The starting design is an antibody Fv modelled against Aspergillus cutinase, where it sits across a patch of helices and loops.

Cutinase sequence: MGASGGPKMAELVQTALKQCPDTKVVLGGYSQGAMVVHNADKKLESGQVVGAVTFGDPFKAQKPSNIDQFKTFCASGDPVCLDGGNFMAHLSYGSNAKEAAQFLAQAAGF

Starting Fv: VH: EVQLVESGGGLVQPGGSLRLSCAASGFTSGQYVEVWVRQAPGKGLEWVAFIIPFVGITYYADTMKGRFTISRDNSKNTLYLQMNSLRAEDTAVYYCTRFGLLPPDGGVWGQGTLVTVSS VL: DIQMTQSPSSLSASVGDRVTITCSASSSKSYIYWYQQKPGKSPKPWIYRNSNLASGVPSRFSGSGSGTDFTLTISSLQPEDFATYYCQHTGSPPDTFGQGTKVEIK

Modelled complex:
């Protein structure tokens, strides 16, 4: 799940950096999209992505090796994070948007 | 329009098996959770099992664990509930539901399919 | 063993009355959802995350509350509001739904 999206995400990052070498790239992923972030990391070189956030992340315990700043949001009880059986927790991450944006802005030097 | 349609209900003897289906149509892309909820005649709502599609996480109510299996066929956009070792207390209308992030409004519900477990 | 309690279990009221249904939950960390169900029909989402009306729900309905105590209010009861209303408090095992409140029109 997410295996085909990961390599594509990494390719898009690398294309963007080729076209605009000074740009700062950040990533975000929710649920299946969190898996895509982790799989993209496997195809990235260190420094290509300056920060990433994930929400409801089945791979939250696996720190990306090539992404400088990483933050993960897993609501209490979210079964995707293996934290119980409260599926409504998996649908709750809208409340984390401000904190995630602040983290990513800081990672990009704002 | 968005629609969930359950099928496969019917009369079955105790100890028997049934497979319920829930066909989804009209949904746009996005992350969602699919849930089976049941309602015994004259009683309230009881969740049974859920699956988080594509991630592959499943979870069961304790009273159904080991007897019921939730699954889906992604190519047919169809949710299943395999029910084995059925008991009289499993008699209920079974609803499939789909809960999405935006808007998180308590989901889309099918019209239900009746399962009757009786000798 | 979750204490999810709706009150009352049933009520009878006249068109135009103000009706209040309560739901008490054992945990303060969850959102509450309300559903309307008419006889022979599936439940319909009615109020989500404590106070937000689902699409198509008349403005005479409101939801309020926080912590462990929540209410659904109908400011002026209409004949089409005859139904059973269920609250749902967090997706925990078997007591995630309240037992229902049946609203009958006199």
């Amino acid at each position: 799940m997410g295996a085909s999206g990961g390599p594509k995400m990494a390719e898009l990052v690398q294309t963007a950096l080729k076209q605009c070498p000074d740009t700062k790239v950040v990533l975000g992923g929710y649920s299946q999209g969190a898996m895509v972030v982790h799989n993209a990391d496997k195809k990235l070189e260190s420094g290509q992505v300056v920060g990433a956030v994930t929400f409801g992340d089945p791979f939250k315990a696996q720190k990306p090796s090539n992404i400088d700043q990483f933050k993960t949001f897993c609501a209490s009880g979210d079964p995707v994070c293996l934290d119980g059986g409260n599926f409504m927790a998996h649908l709750s991450y809208g409340s984390n948007a401000k904190e995630a944006a602040q983290f990513l802005a800081q990672a990009a030097g704002f | 329009e968005v629609q969930l349609v359950e099928s496969g209900g019917g009369l079955v003897q105790p100890g028997g098996s049934l497979r319920l289906s829930c066909a989804a149509s009209g949904f746009t892309s996005g992350q969602y959770v699919e849930v089976w909820v049941r309602q015994a005649p004259g009683k309230g709502l009881e969740w049974v099992a859920f699956i988080i599609p594509f991630v592959g996480i499943t979870y069961y109510a304790d009273t159904m664990k080991g007897r019921f299996t939730i699954s889906r066929d992604n190519s047919k956009n169809t949710l299943y509930l395999q029910m084995n070792s059925l008991r009289a207390e499993d008699t209920a209308v079974y609803y499939c539901t789909r809960f999405g992030l935006l808007p998180p409004d308590g989901g889309v519900w099918g019209q239900g399919t009746l399962v009757t477990v009786s000798s | 063993d979750i204490q999810m309690t709706q009150s009352p279990s049933s009520l009878s009221a006249s068109v135009g009355d103000r009706v209040t249904i309560t739901c008490s939950a054992s945990s303060s960390k969850s959102y509450i959802y309300w559903y309307q169900q008419k006889p022979g029909k599936s439940p319909k989402p009615w109020i989500y995350r404590n106070s937000n009306l689902a699409s198509g729900v008349p403005s005479r309905f409101s939801g309020s509350g926080s912590g462990t105590d929540f209410t659904l209010t109908i400011s002026s009861l209409q004949p089409e509001d005859f139904a059973t209303y269920y609250c749902q408090h967090t997706g925990s095992p078997p007591d995630t739904f309240g037992q229902g409140t049946k609203v009958e029109i006199k």

Nothing here comes from a binding experiment; every structure and every effect is a prediction. Binder residues are marked HC (heavy chain) or LC (light chain), unmarked residues belong to the target, and numbering is sequential along each chain.

The heavy chain makes most of the contacts. In CDR-H1, HC Q31 lies against Y30 and S31, while HC V33 and HC V35 meet F87. CDR-H2 covers the loop residues P79, V80 and G85 and reaches Q32. In CDR-H3, HC F99 rests on the helical residues F87 and M88, and HC L101 touches Y30 and L91. LC Y33 adds a contact with M88.

The first design carries HC F99Y in CDR-H3, and the mutation is computed to be favorable. Tyrosine keeps the aromatic ring against F87 and M88 and adds a hydroxyl. No new hydrogen bond to the target appears, so the contacts do not explain the gain. This becomes the working design.

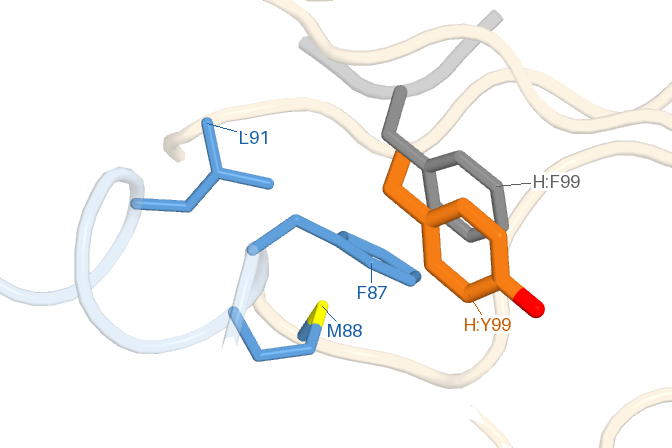
HC F99Y beside target F87, M88 and L91, with the old side chain gray, the new one orange and the target residues blue. Only one of the repeated predictions is pictured each time, with dashes for its possible hydrogen bonds; a bond that most other predictions lack is treated as absent in the text.

Combining HC V55S in CDR-H2 with LC S92N in CDR-L3 is strongly disfavored by the calculation, which finds no reliable binding pose. HC V55 had rested against Q32, whereas LC S92 only grazed G84 and G85. Serine may give up useful nonpolar packing, or asparagine may crowd the loop; the two effects cannot be separated.

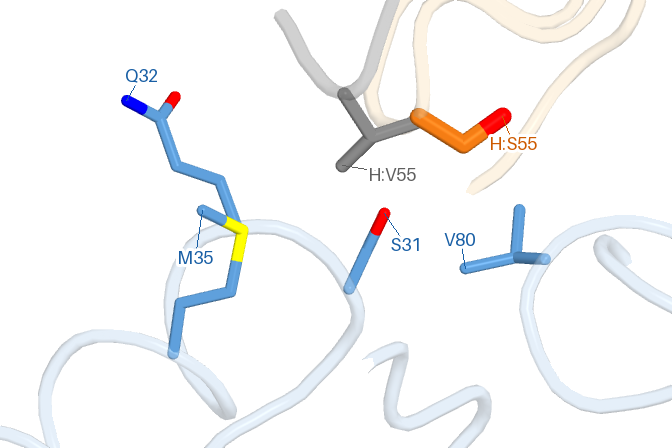
HC V55S laid onto the earlier pose, near target S31, Q32, M35 and V80.

With HC Q31D/L101F and LC Y31F/T90G, predicted affinity rises sharply. Where glutamine simply lay against Y30 and S31, HC D31 hydrogen bonds to S31 and Q32, including the Q32 backbone, a role that suits a short carboxylate. In CDR-H3, HC F101 extends the leucine's contact with L91 to F87 and H90. LC F31 in CDR-L1 gains a contact with L91, while LC G90 in CDR-L3 gives up the threonine's packing against M88. Nearby, the HC G30 backbone bonds to Q32 and HC F54 reaches S31 and M35, although some packing is lost elsewhere. This design alone cannot apportion the credit, and all four mutations are carried forward.

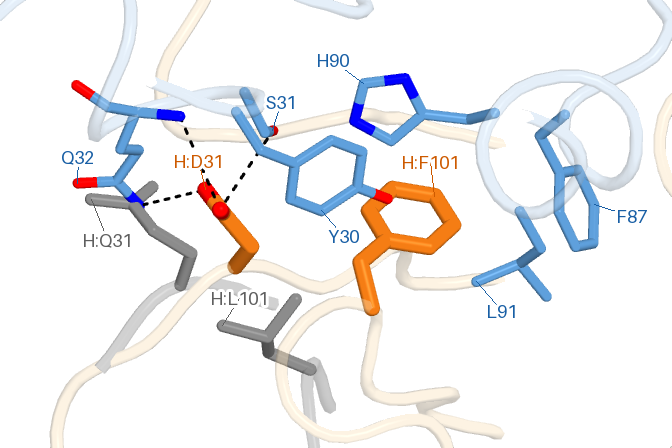
HC Q31D/L101F with target Y30, S31, Q32, F87, H90 and L91, the old binder laid onto the new pose.

The next design pairs HC L102D in CDR-H3 with LC G90W, and the predicted effect is negative. Aspartate loses the leucine's contact with Y30, plausibly because a charged group is a poor partner for that ring. Tryptophan reaches M88, but HC D31 loses its bond to the Q32 backbone and HC F50 leaves P79. Either mutation could be responsible, and neither is kept.

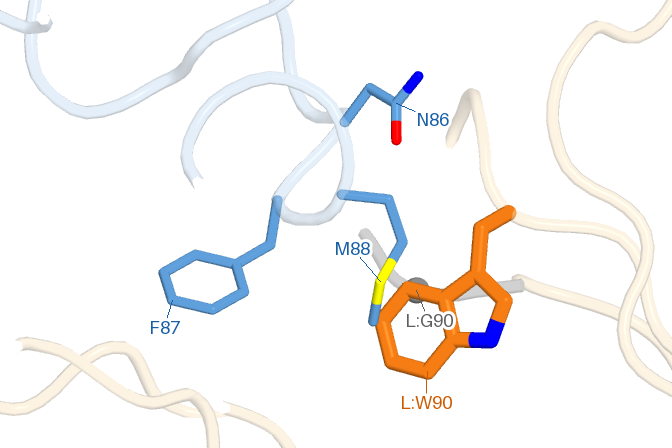
LC G90W beside target N86, F87 and M88.

HC L102Y leaves predicted affinity about where it was. Tyrosine lies against Y30 as leucine does, suggesting that either an aliphatic or an aromatic surface serves here. HC P104 loses its contact with L91, and the working design retains leucine.

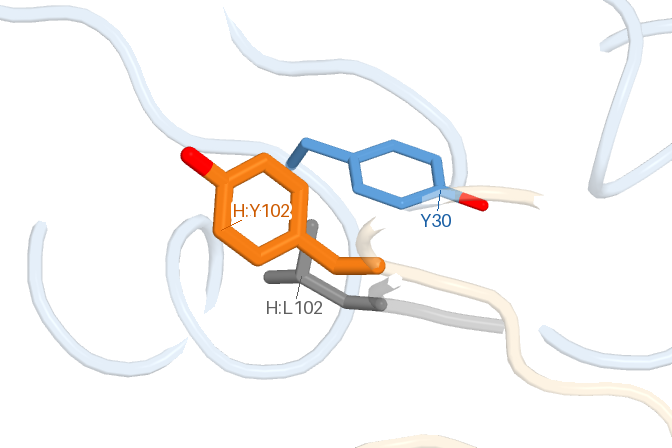
HC L102Y next to target Y30.

HC F50L, in CDR-H2, is predicted to diminish binding greatly, and the Fv can no longer be placed with confidence. The phenylalanine had bridged P79, G85 and F87. Leucine is also hydrophobic, so the ring's reach and flat shape probably matter for holding this pose.

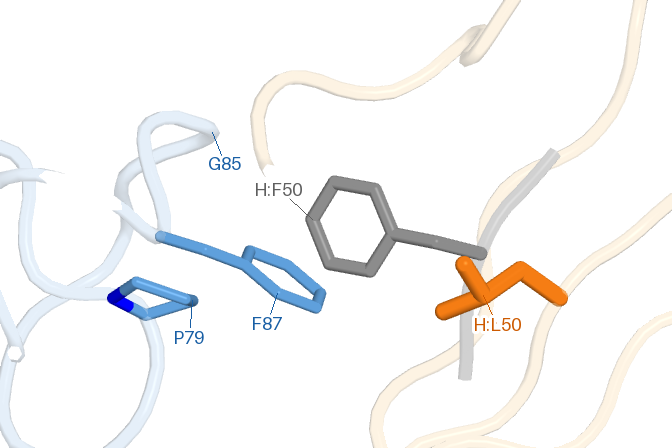
HC F50L among target P79, G85 and F87.

HC D31W is computed to be highly unfavorable, with no dependable model of the complex. Tryptophan cannot accept the hydrogen bonds that aspartate takes from S31 and Q32, and its bulk may be hard to fit into this polar spot. Aspartate stays.

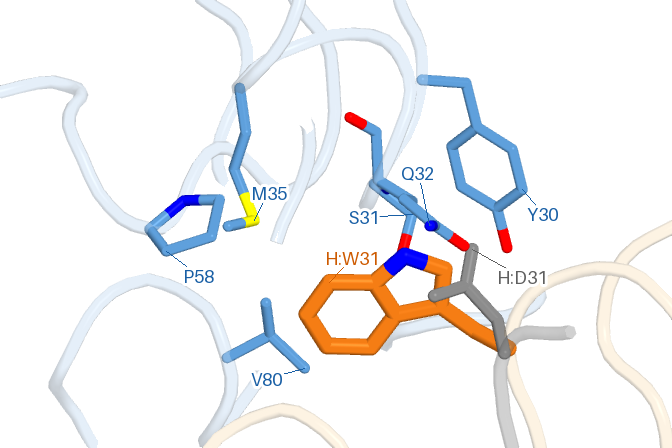
HC D31W with target Y30, S31, Q32, M35, P58 and V80.

For HC V33A/I57T, in CDR-H1 and CDR-H2, the predicted effect is essentially neutral. Alanine still reaches F87, while threonine only brushes P79, where isoleucine had packed. HC Y59 gains a hydrogen bond to the D83 backbone and HC I52 loses V80, changes that may offset each other. Both positions appear to tolerate smaller side chains, but the pair is not adopted.

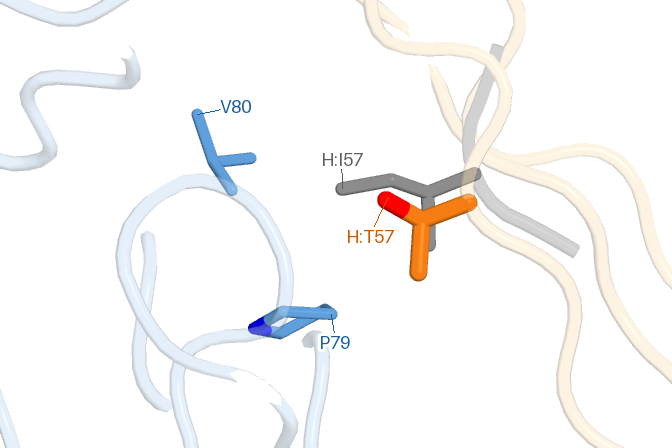
HC I57T beside target P79 and V80.

Predicted affinity falls steeply with HC I52M/F54P/Y59F/F101H, and no convincing pose emerges. In the working design, HC I52 covers P79 and V80, HC F54 spans S31, Q32, M35 and V80, and HC Y59 lies over G84 and G85. HC F101 sits on the helix at F87, H90 and L91. Exchanging two phenylalanines for proline and the more polar histidine probably removes much nonpolar packing, though no single mutation can be blamed.

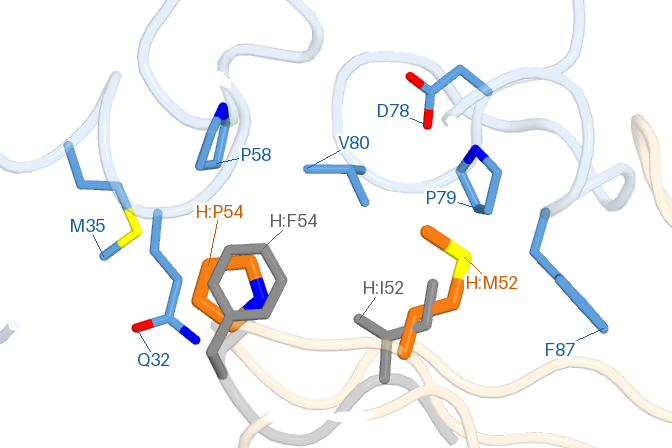
HC I52M/F54P laid onto the earlier pose, near target Q32, M35, P58, P79, V80 and F87.

The reversion HC F101L, made alone, is heavily disfavored by the calculation. Leucine touches Y30 and L91 but not F87 or H90. The effect spreads to CDR-H1, where HC G30 loses its bond to Q32 and HC D31 its bonds to S31 and the Q32 backbone. This isolates HC F101 as an important part of the earlier four-mutation gain, perhaps because its ring seats the Fv where those bonds can form. Phenylalanine is retained.

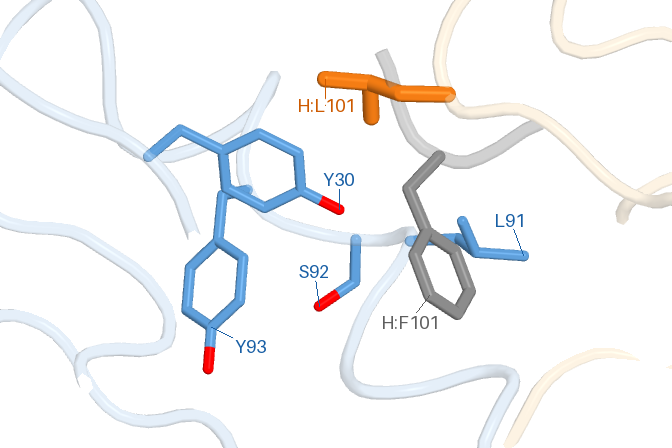
HC F101L with target Y30, L91, S92 and Y93, the old binder laid onto the new pose.

A design carrying HC F50N/F54L and LC G90S/G91R has a strongly negative predicted effect and no trustworthy pose. It removes the CDR-H2 rings that cover P79, G85 and F87 on one side and S31, Q32, M35 and V80 on the other. It also adds side chains where two CDR-L3 glycines skim G85, N86 and F87. Lost packing and new crowding are both plausible causes.

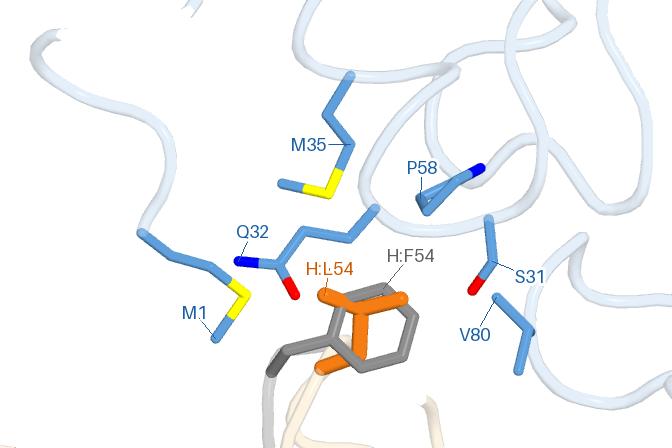
HC F54L near target S31, Q32, M35, P58 and V80.

Making HC F101L together with LC F31Y is predicted to diminish binding severely. Leucine again settles against Y30 and L91, and CDR-H1 again loses hydrogen bonds to S31 and Q32. LC Y31 leaves L91 and only grazes S92. Since HC F101L is already very costly alone, this design says little about the light-chain mutation.

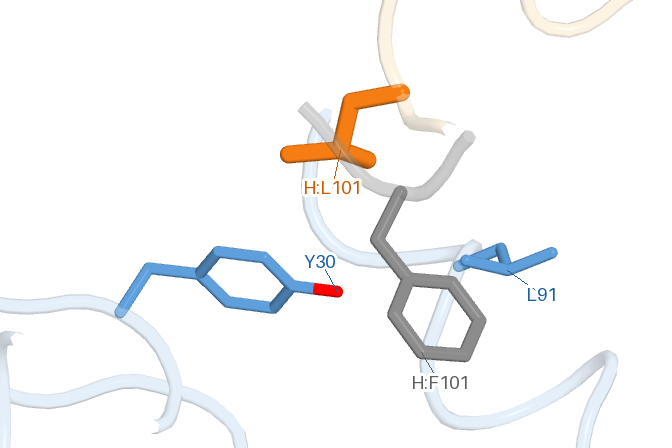
HC F101L beside target Y30 and L91, the old binder laid onto the new pose.

HC D31T/F50I/I52L with LC S30R is computed to be very unfavorable, leaving the placement of the Fv uncertain. The carboxylate that bonds to S31 and Q32 is gone, as is the ring over P79, G85 and F87, and the side chain against P79 and V80 changes shape. LC S30 in CDR-L1 had only a glancing contact with S92. The earlier single mutations make HC positions 31 and 50 the likeliest causes, without proving it.

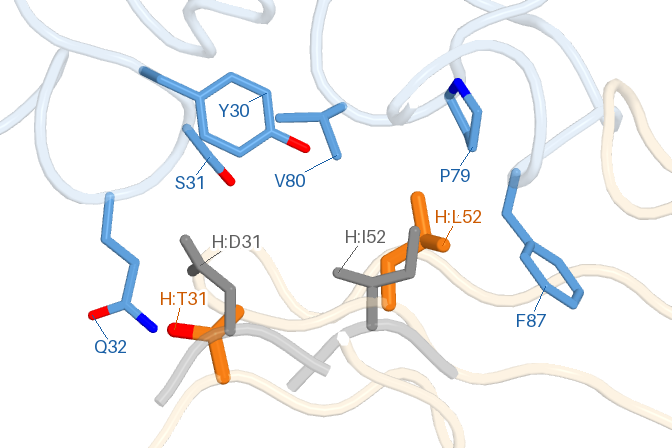
HC D31T/I52L laid onto the earlier pose, with target Y30, S31, Q32, P79, V80 and F87.

With HC F54N alone, predicted affinity falls a long way. Asparagine keeps the contact with Q32 but loses S31, M35 and V80, and the bonds from HC G30 to Q32 and from HC D31 to S31 and the Q32 backbone disappear. A small amide is a poor match for methionine and valine, and the ring seems also to support the neighboring polar contacts. The working design keeps HC F54.

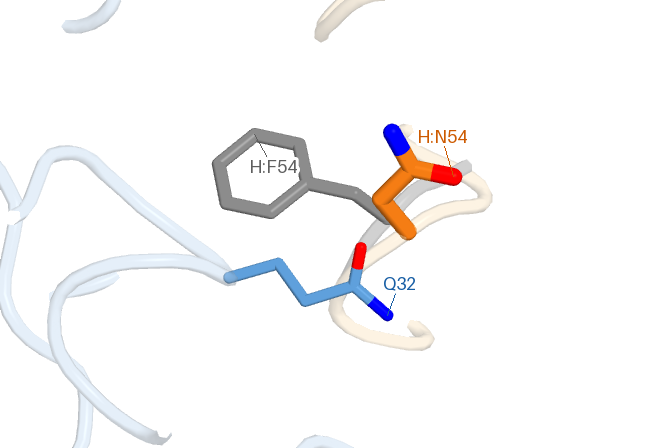
HC F54N next to target Q32, the old binder laid onto the new pose.

The combination of HC F50V/F101P/P104F and LC F31W is disfavored by the calculation, and the pose shifts. HC V50 keeps only F87, HC P101 touches Y30 in place of the helix, and HC F104 in CDR-H3 loses the proline's contact with L91. LC W31 moves from L91 to A89 and S92. The penalty is milder than for HC F50L or HC F101L alone, possibly because the shifted Fv finds other contacts, such as HC Y59 with F87. None of these mutations is kept.

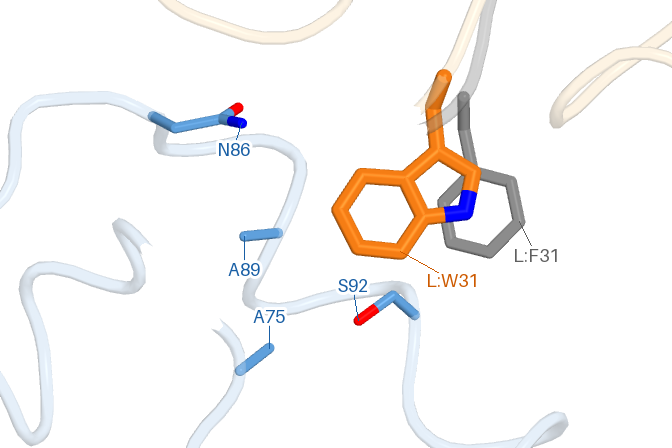
LC F31W with target A75, N86, A89 and S92, the old binder laid onto the new pose.

HC G30S/I57V, in CDR-H1 and CDR-H2, is predicted to boost binding. Serine keeps the backbone hydrogen bond to Q32 and adds another through its hydroxyl, while the shorter valine draws back from P79. Elsewhere, LC P93 gains G85 and HC F101 loses F87. The added bond to Q32 is a plausible source of the gain, although neither mutation is tested alone. Both enter the working design.

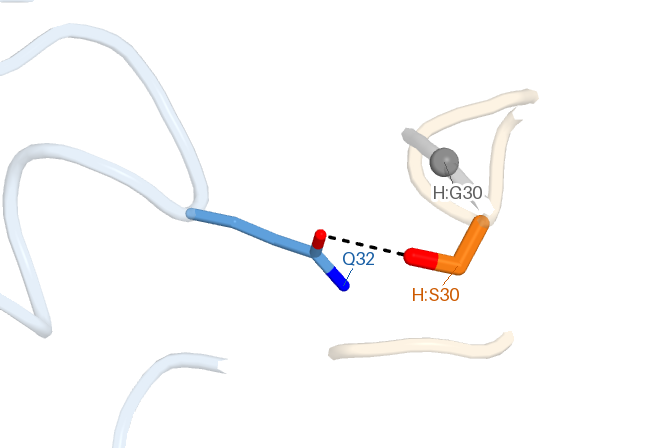
HC G30S beside target Q32.

The predicted effect of HC D31E is strongly negative. Glutamate still bonds to S31 and lies against Y30 and Q32, but the bond to the Q32 backbone is lost. HC S30 also loses its side-chain bond to Q32, HC F54 leaves S31 and HC L102 leaves Y30. The charge is unchanged, so the extra methylene probably upsets a closely spaced network. Aspartate is retained.

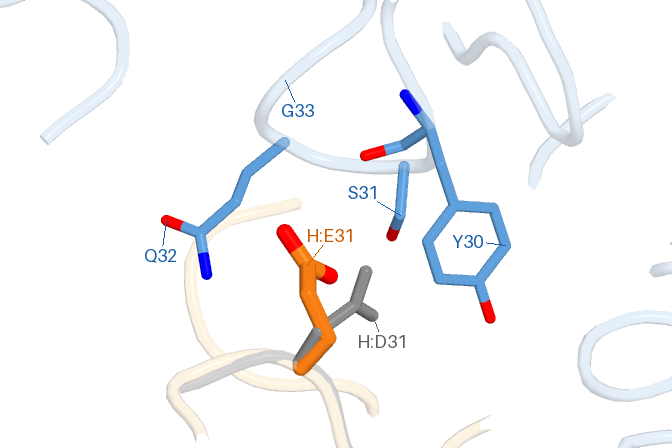
HC D31E with target Y30, S31, Q32 and G33, the old binder laid onto the new pose.

The best design overall carries HC G30S/Q31D/I57V/F99Y/L101F and LC Y31F/T90G. It is computed to be far more favorable than the start, and its interface is modelled with confidence.

Final Fv: VH: EVQLVESGGGLVQPGGSLRLSCAASGFTSSDYVEVWVRQAPGKGLEWVAFIIPFVGVTYYADTMKGRFTISRDNSKNTLYLQMNSLRAEDTAVYYCTRYGFLPPDGGVWGQGTLVTVSS VL: DIQMTQSPSSLSASVGDRVTITCSASSSKSFIYWYQQKPGKSPKPWIYRNSNLASGVPSRFSGSGSGTDFTLTISSLQPEDFATYYCQHGGSPPDTFGQGTKVEIK

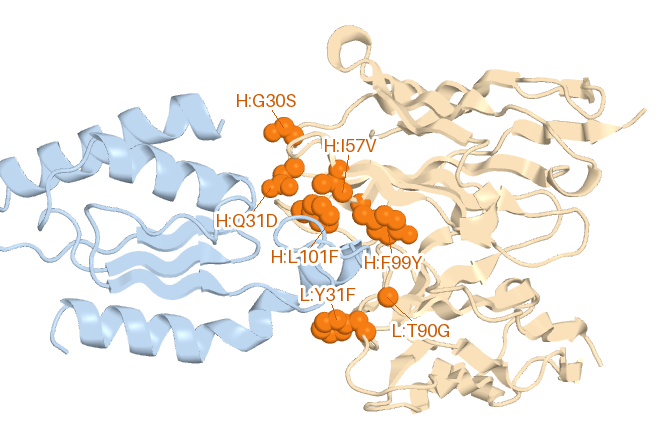
The whole final complex, with the target pale blue, the binder pale orange and the side chains that differ from the start as orange spheres.

On this target, the predictions favor short hydrogen-bonding side chains at S31 and Q32, supported by aromatic packing. The clearest preferences are aspartate at HC 31 and three phenylalanines: HC F50 over P79, G85 and F87, HC F54 across S31, Q32, M35 and V80, and HC F101 against Y30, H90 and L91. Tyrosine is preferred to phenylalanine at HC 99, facing F87 and M88. Serine at HC 30 appears to suit Q32, although it, like HC V57, LC F31 and LC G90, is favored only as part of a combination.

There seems to be room for smaller residues at HC 33 and HC 57, and for leucine or tyrosine at HC 102 against Y30. The predictions argue against a longer or bulkier side chain at HC 31, and against smaller or more polar replacements for the three heavy-chain phenylalanines. At these positions, even conservative exchanges such as aspartate to glutamate or phenylalanine to leucine can carry a large predicted cost.